Designing a minibinder against a HEAT repeat domain-containing protein

An arginine stands out on the target, a HEAT repeat domain-containing protein: two aspartates of the starting binder form salt bridges with it while nonpolar side chains rest against it. The binder has 83 residues and meets this mostly helical site chiefly through helices 1 and 4. All structures and changes in binding here come from computation, not measurement.

Target sequence: MVNIGEDRELLKELREITKNKEIWNVVINEVAAKLNENHSDDVKAKVLWLLGEMGLNHPLEVEKYVADIASYLHDDCSKLRERSVNALGRIGRADKHLIVPYLDKIMEMRKNNVEFVFIA

Starting binder: MSEEEEAGRLAAVALYDIFTSEPEVRERDLEALRERYRALGLLALADDAIRAIRERSPGGLSVGEVLDIVWNEFERWLEEQEA

Modelled complex:
């Protein structure tokens, strides 16, 4: 059972980290650890998004978490599946070699009944 | 996976990511992607994929639809190279 107050505080903390780019290389491990903790989908979605942003700027520091990010490509939650693809896309633009092993899994999304709508 | 197939899949994922960005960031990043693919000799692929996404994006696109659009452009381009 997810505590709404804890979610709100975690999301606030993540938003503050998002604004403070100069500490990203220091806090990447802390942010990534939240993917393996018992958190709500909303928190995990924000973590995935933030790791993508961090990986675009710090691909070497995110490298060891790419497998954890990619594990969400087949998650039951469509939001987490989309955030995984988004994060891998950002990381791959910084360093393609980090995501090449996952490209087949990513392309499986073409056959997915994903209801998330991309807004142009 | 061939290098051409890899390049097509990388383009699909990159374009999905870029098109979820704010318009000013998107245009900057599209230009950067176009330059990368120009250096690879694949500018026509990148431009066709970008055009196809823009033509079909009114009303919204899912992640799967974007990936499919880009891959179909790659397949068409690849067939033209083999002809």
């Amino acid at each position: 059972m997810v505590n709404i107050g804890e979610d709100r505080e975690l999301l606030k903390e993540l938003r503050e980290i998002t604004k403070n780019k100069e500490i990203w290389n220091v806090v990447i491990n802390e942010v990534a650890a939240k993917l393996n903790e018992n958190h709500s989908d909303d928190v995990k979605a924000k973590v995935l998004w933030l790791l993508g942003e961090m990986g675009l700027n710090h691909p070497l520091e995110v490298e060891k978490y790419v497998a954890d990010i990619a594990s969400y490509l087949h998650d039951d939650c469509s939001k987490l599946r989309e955030r995984s693809v988004n994060a891998l896309g950002r990381i791959g633009r910084a360093d393609k070699h980090l995501i090449v092993p996952y490209l087949d899994k990513i392309m499986e999304m073409r056959k997915n009944n994903v209801e998330f709508v991309f807004i142009a | 996976m061939s290098e051409e197939e890899e390049a097509g899949r990388l383009a699909a994922v990159a374009l999905y990511d870029i098109f979820t960005s704010e318009p000013e960031v998107r245009e900057r990043d599209l230009e950067a992607l176009r330059e990368r693919y120009r250096a690879l000799g694949l500018l026509a692929l990148a431009d066709d994929a970008i055009r196809a996404i823009r033509e079909r994006s009114p009303g919204g696109l899912s992640v799967g639809e974007v990936l499919d659009i880009v891959w179909n452009e790659f397949e068409r381009w690849l067939e033209e190279q083999e002809a």

Each mutant is made from, and compared with, the best design so far. Mutations are carried forward only where stated.

1. Q: Is V66L+L67M predicted to hurt or help binding? A: It hurts badly. In binder helix 4, Val66 rests on target Phe118, and Leu67 on target Ile106, Met107 and Arg110. Leu66 finds no lasting partner and Met67 only grazes the surface, suggesting that shape matters here as well as hydrophobicity.

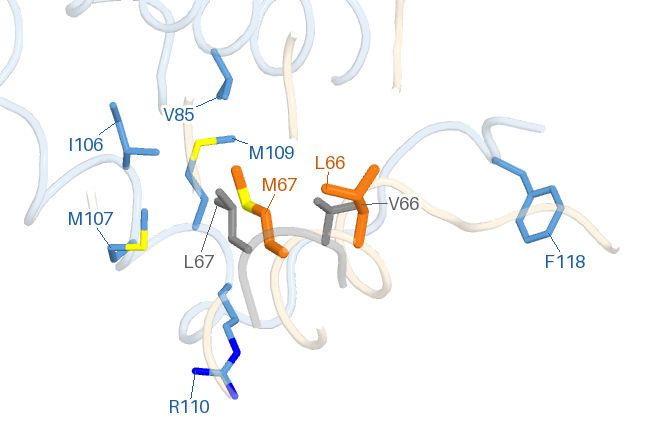
V66L+L67M, with old side chains gray, new ones orange, and target residues including Ile106, Arg110 and Phe118 blue. Dashes in these pictures mark polar contacts in a single prediction; some don't hold up in repeat predictions, and the text doesn't count them.

2. Q: Is D29F modelled as affinity-enhancing, affinity-reducing or affinity-neutral? A: Strongly affinity-reducing. Asp29, in binder helix 2, forms a salt bridge with target Arg93. Phenylalanine cannot supply that charge, which may be why the mutant cannot be placed reliably on the target.

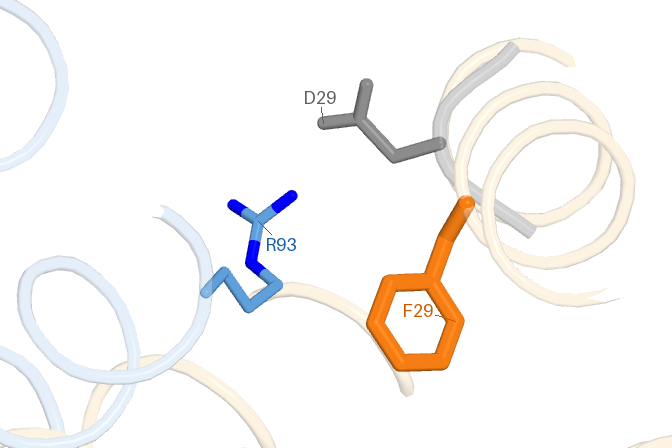
D29F beside target Arg93, with the mutant overlaid on the earlier pose.

3. Q: True or false: E6T+L61T and the best design so far are predicted to bind about equally. A: False; the mutant fares far worse. In binder helix 1, Thr6 loses the glutamate's salt bridge to target Lys96. In a binder loop, Thr61 loses the leucine's packing and backbone hydrogen bond with target Phe118. Either loss could be responsible.

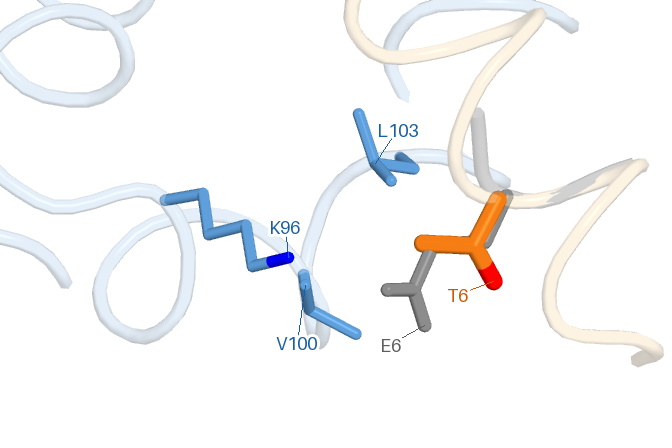
E6T beside target Lys96, Val100 and Leu103.

4. Q: Would L67Q be a gain or a loss for predicted binding? A: A large loss. Binder Leu67 lies against target Ile106, Met107 and Arg110, whereas the mutant has no dependable binding position. A polar amide probably suits this largely greasy patch poorly.

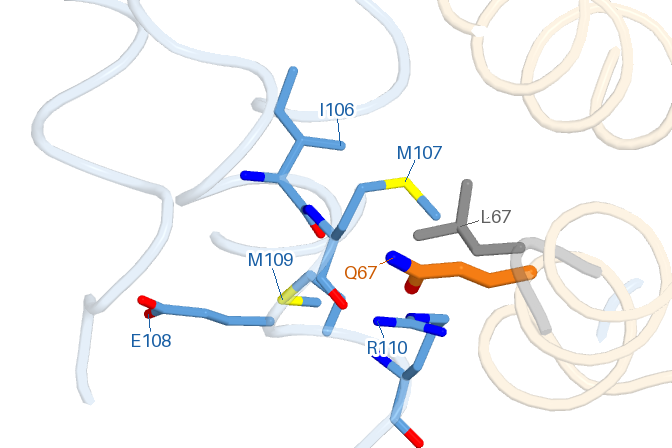
L67Q overlaid on the earlier pose, near target Ile106, Met107 and Arg110.

5. Q: Does D17P+S21A hurt or help modelled binding? A: It hurts greatly. Asp17, in binder helix 1, hydrogen-bonds to target Asn86 and pairs with target Arg90 and Arg93. Proline offers only packing and may distort the helix. In the following loop, Ala21 loses the serine's faint contact with target Arg90, and the binder shifts.

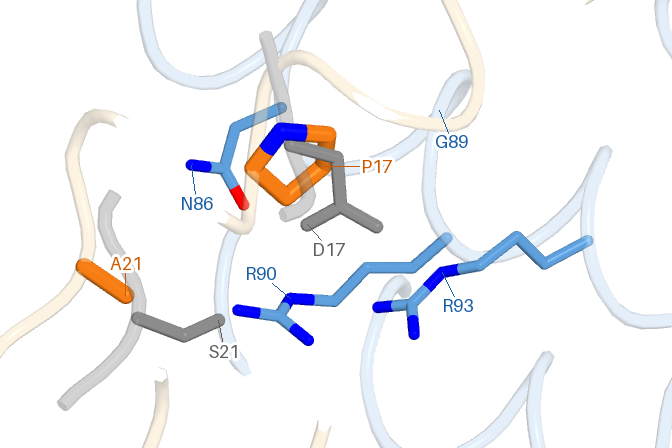
D17P+S21A near target Asn86, Gly89, Arg90 and Arg93.

6. Q: Is R36L+L67F expected to enhance affinity, reduce it or leave it unchanged? A: Reduce it. Binder Phe67 still meets target Arg110 but leaves Ile106 and Met107, while Leu36 in binder helix 2 loses a marginal contact with target Arg93. The binder moves, perhaps to accommodate the bulky ring.

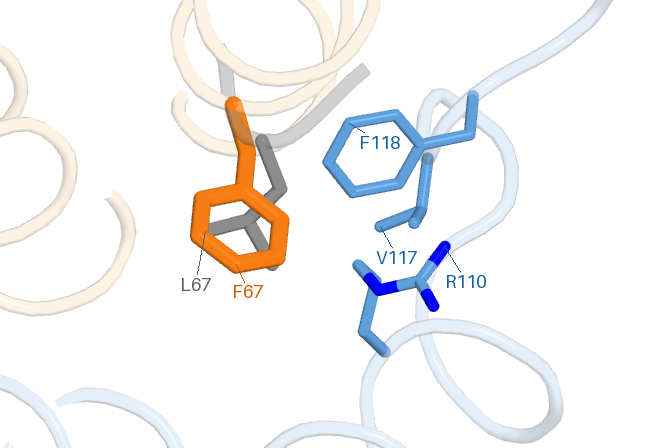
L67F near target Arg110, Val117 and Phe118, with the old binder overlaid on the new pose.

7. Q: True or false: L42M leaves computed binding about the same. A: False; it improves, and L42M is carried forward. Neither leucine nor methionine at this position in binder helix 3 contacts the target consistently, so the contacts do not explain the gain.

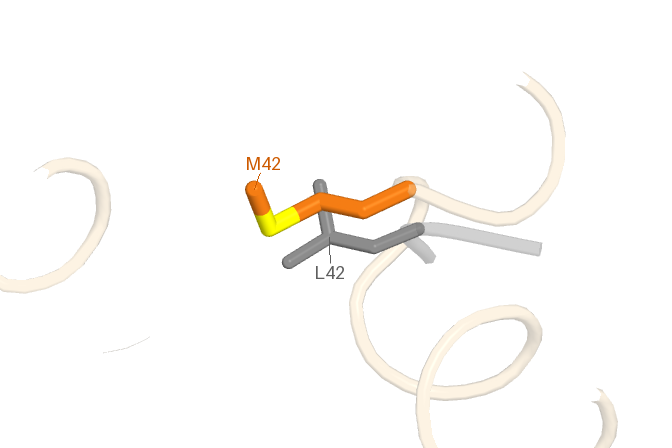
L42M, with no target residue close enough to draw.

8. Q: Would A14I+D68S be a predicted gain or loss for binding? A: A gain, and both mutations are kept. Ile14 in binder helix 1 lies against target Arg93 as alanine did, possibly covering more of it, and binder Arg36 gains a hydrogen bond to that residue's backbone. Ser68 in helix 4 touches target Arg110 less than aspartate did. Neither mutation can be credited alone.

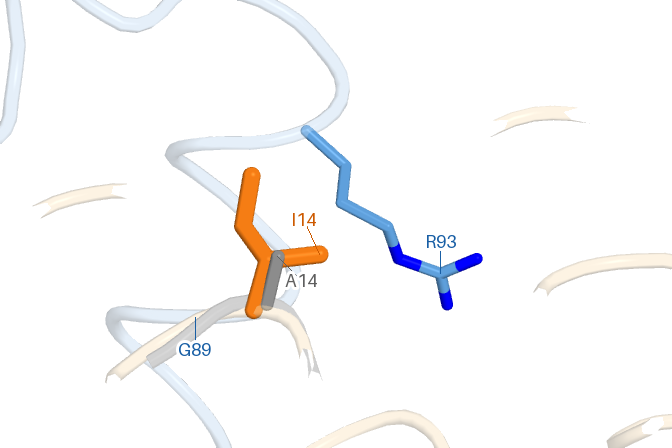
A14I beside target Gly89 and Arg93.

9. Q: Is D17P+I18V expected to hurt or help binding? A: It hurts severely. Binder Pro17 again forfeits the hydrogen bond to target Asn86 and both arginine salt bridges, and the shorter Val18 next to it no longer rests on target Arg93. Proline is the likely common cause in mutants 5 and 9, though neither isolates it.

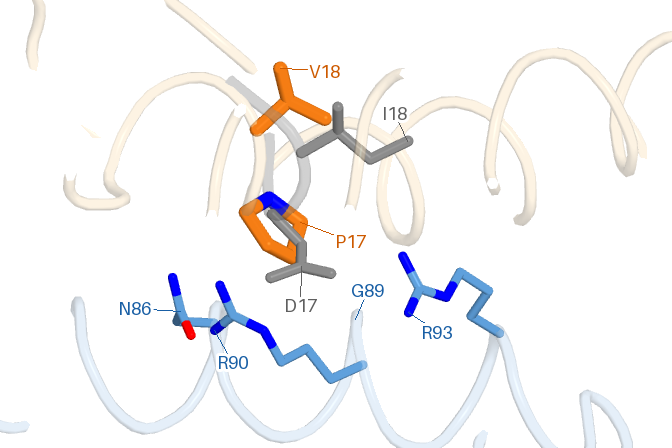
D17P+I18V near target Asn86, Gly89, Arg90 and Arg93.

10. Q: Is A12S+S68A computed to be affinity-enhancing, affinity-reducing or affinity-neutral? A: Sharply affinity-reducing. Ala12 in binder helix 1 sits against target Met107, which the polar serine scarcely reaches. Binder Ala68 gains packing on target Arg110, so position 12 is the more plausible culprit, although the effects are not separated.

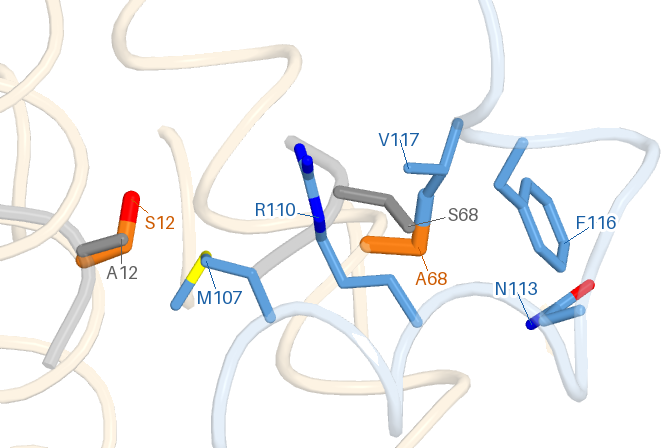
A12S+S68A with target residues including Met107 and Arg110.

11. Q: True or false: R9L+S21D is modelled to bind about as well as the best design so far. A: False; it does much worse. Leu9 in binder helix 1 keeps the arginine's packing on target Leu103 and Met107 but loses its salt bridge to Asp104. Binder Asp21 gains bridges to target Arg90 and Arg93, but may crowd the binder aspartates already paired there.

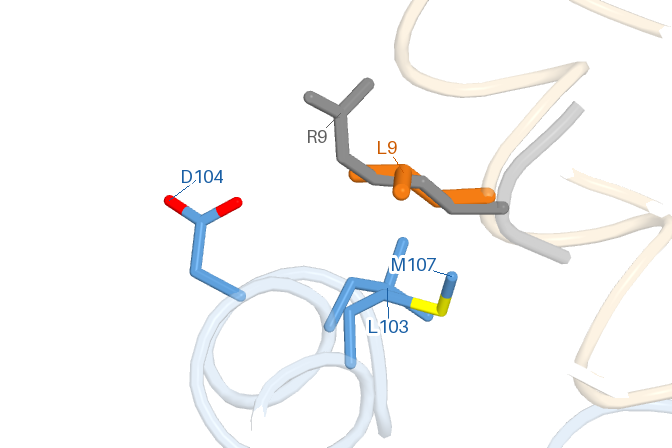
R9L beside target Leu103, Asp104 and Met107.

12. Q: Would R9S+S21K be a gain or a loss for computed binding? A: Neither one, and it is not kept. Binder Ser9 retains the packing but loses the bridge to target Asp104, while binder Lys21 brings a like charge against target Arg90. The contacts do not explain this tolerance, but it suggests that the missing bridge alone cannot account for mutant 11.

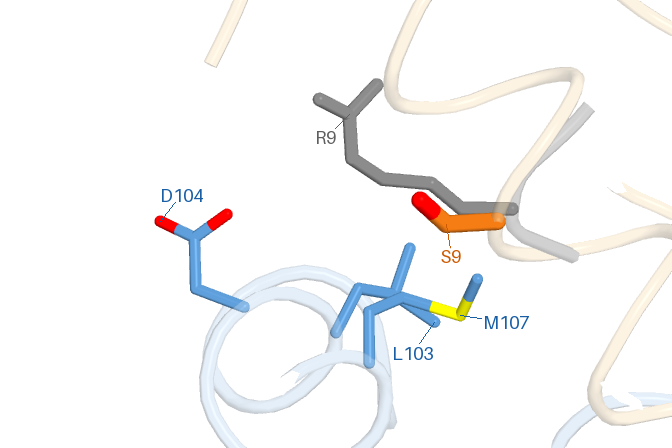
R9S beside target Leu103, Asp104 and Met107.

13. Q: Does R36K+V63S hurt or help predicted binding? A: It hurts greatly. Binder Lys36 loses the hydrogen bond to the backbone of target Arg93. In binder helix 4, Ser63 trades the valine's nonpolar contact with target Val85 for contact with Asn113 and a backbone hydrogen bond with Glu115. These new interactions apparently fail to compensate.

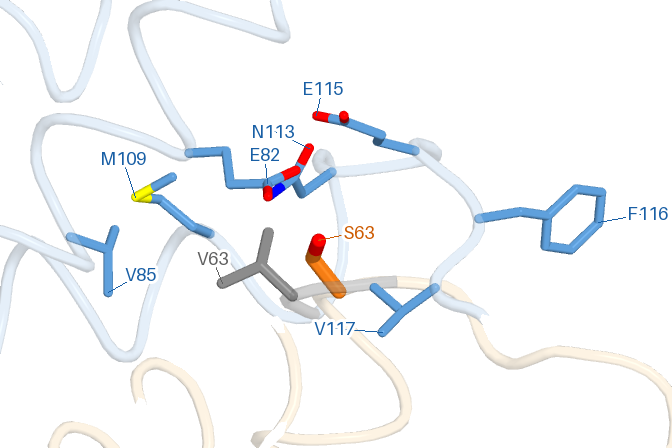
V63S with target residues including Val85, Asn113 and Glu115.

14. Q: Is A12I predicted to be affinity-enhancing, affinity-reducing or affinity-neutral? A: Strongly affinity-reducing. Binder Ile12 meets target Met107 as alanine did, but binder Leu67 loses its contact with that methionine. The branched side chain may be too large for this shared spot.

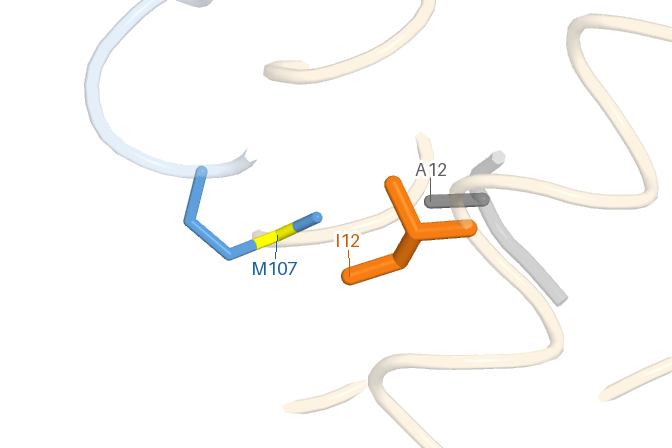
A12I beside target Met107.

15. Q: True or false: L67E and the best design so far are expected to bind about equally. A: False; the mutant does worse. Binder Glu67 forms a salt bridge with target Arg110 and still touches Met107, but leaves Ile106, and the binder shifts. The charge pair seems a poor substitute for leucine's fit.

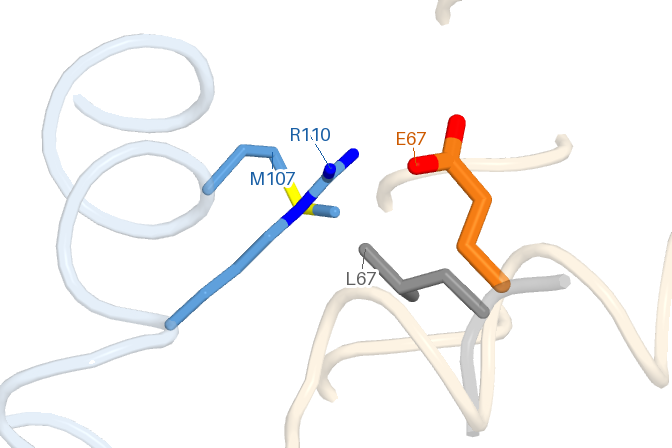
L67E near target Met107 and Arg110, with the old binder overlaid on the new pose.

16. Q: Would Y16D+S62T be a gain or a loss for modelled binding? A: A large loss. Tyr16 in binder helix 1 covers target Val85 and Asn86, while the binder's loop residue Ser62 only brushes target Phe116. The mutant cannot be positioned with confidence. Losing the aromatic ring is the likelier cause, though it is not tested alone.

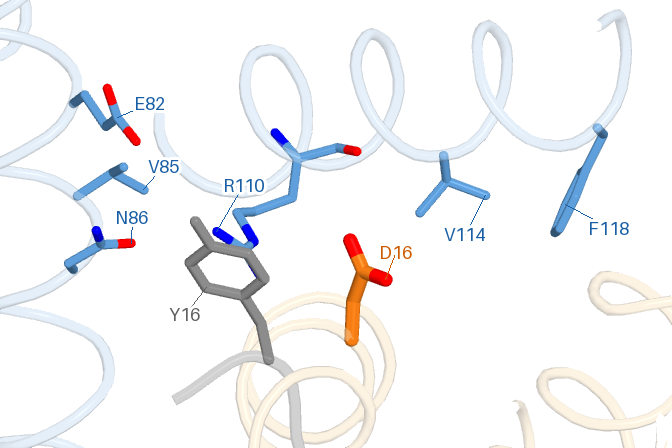
Y16D with target residues including Glu82, Val85 and Asn86.

17. Q: Is E6S+L61I predicted to hurt or help binding? A: It hurts badly. Binder Ile61 sits more closely on target Phe118 and gains a backbone hydrogen bond with Phe116, but binder Ser6 loses the bridge to target Lys96 and most contact with Val100. Together with mutant 3, this points to Glu6, although both mutants also alter position 61.

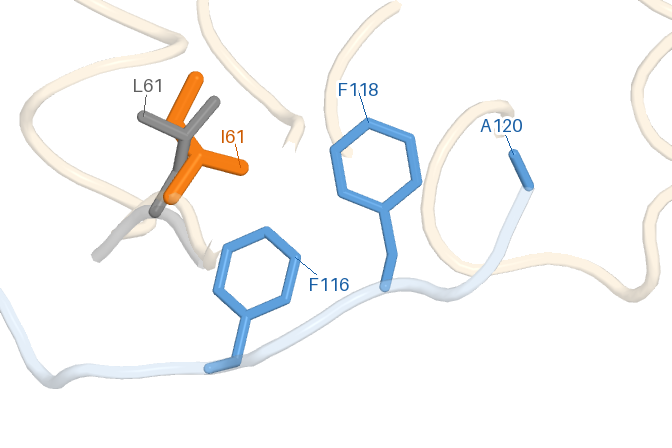
L61I beside target Phe116, Phe118 and Ala120.

18. Q: Is R9K+E65L modelled as affinity-enhancing, affinity-reducing or affinity-neutral? A: Affinity-enhancing, and both mutations are kept. Binder Lys9 preserves the bridge to target Asp104 and the packing on Leu103 and Met107. Leu65 in helix 4 just reaches target Asn113, where glutamate had no regular partner. New hydrogen bonds, from binder Ser21 to target Arg90 and between the backbones of binder Leu61 and target Val117, may contribute, but neither mutation is isolated.

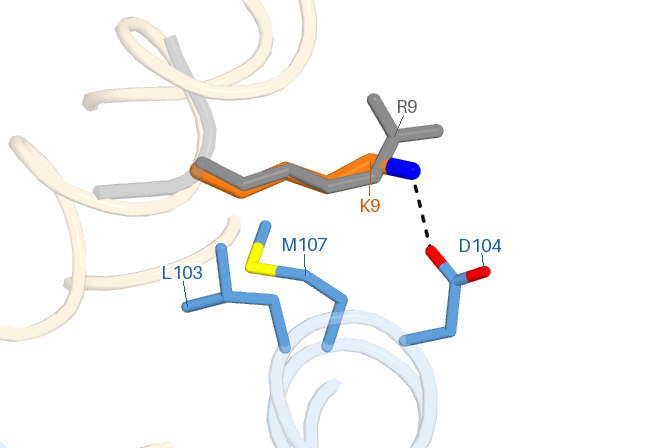
R9K beside target Leu103, Asp104 and Met107.

The best design overall carries R9K+A14I+L42M+E65L+D68S. It has a confidently modelled interface and is predicted to bind far better than the start.

Final binder: MSEEEEAGKLAAVILYDIFTSEPEVRERDLEALRERYRALGMLALADDAIRAIRERSPGGLSVGLVLSIVWNEFERWLEEQEA

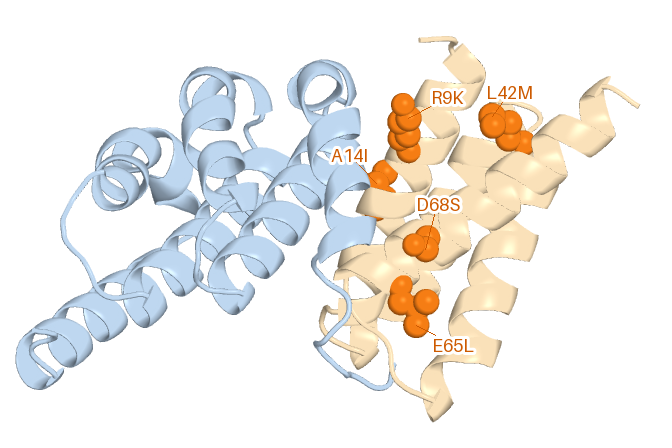
The final complex, with the target pale blue, the binder pale orange and side chains that differ from the start as orange spheres.

The predictions favor acidic binder residues facing the target's positive charges: Asp17 at Arg90 and Arg93, Asp29 at Arg93, and probably Glu6 at Lys96. They also favor well-fitted packing, with a small alanine at binder position 12 against target Met107 and leucine at 67 across target Ile106, Met107 and Arg110. Paired mutations give less direct support to the binder's aromatic Tyr16, nonpolar Ile14 and Val63, Leu61 beside the target's loop, and lysine at position 9.

The changes they disfavor are proline at binder position 17, phenylalanine at 29, extra bulk or polarity at 12, and every replacement tried for Leu67. Adding a salt bridge does not by itself ensure better predicted binding.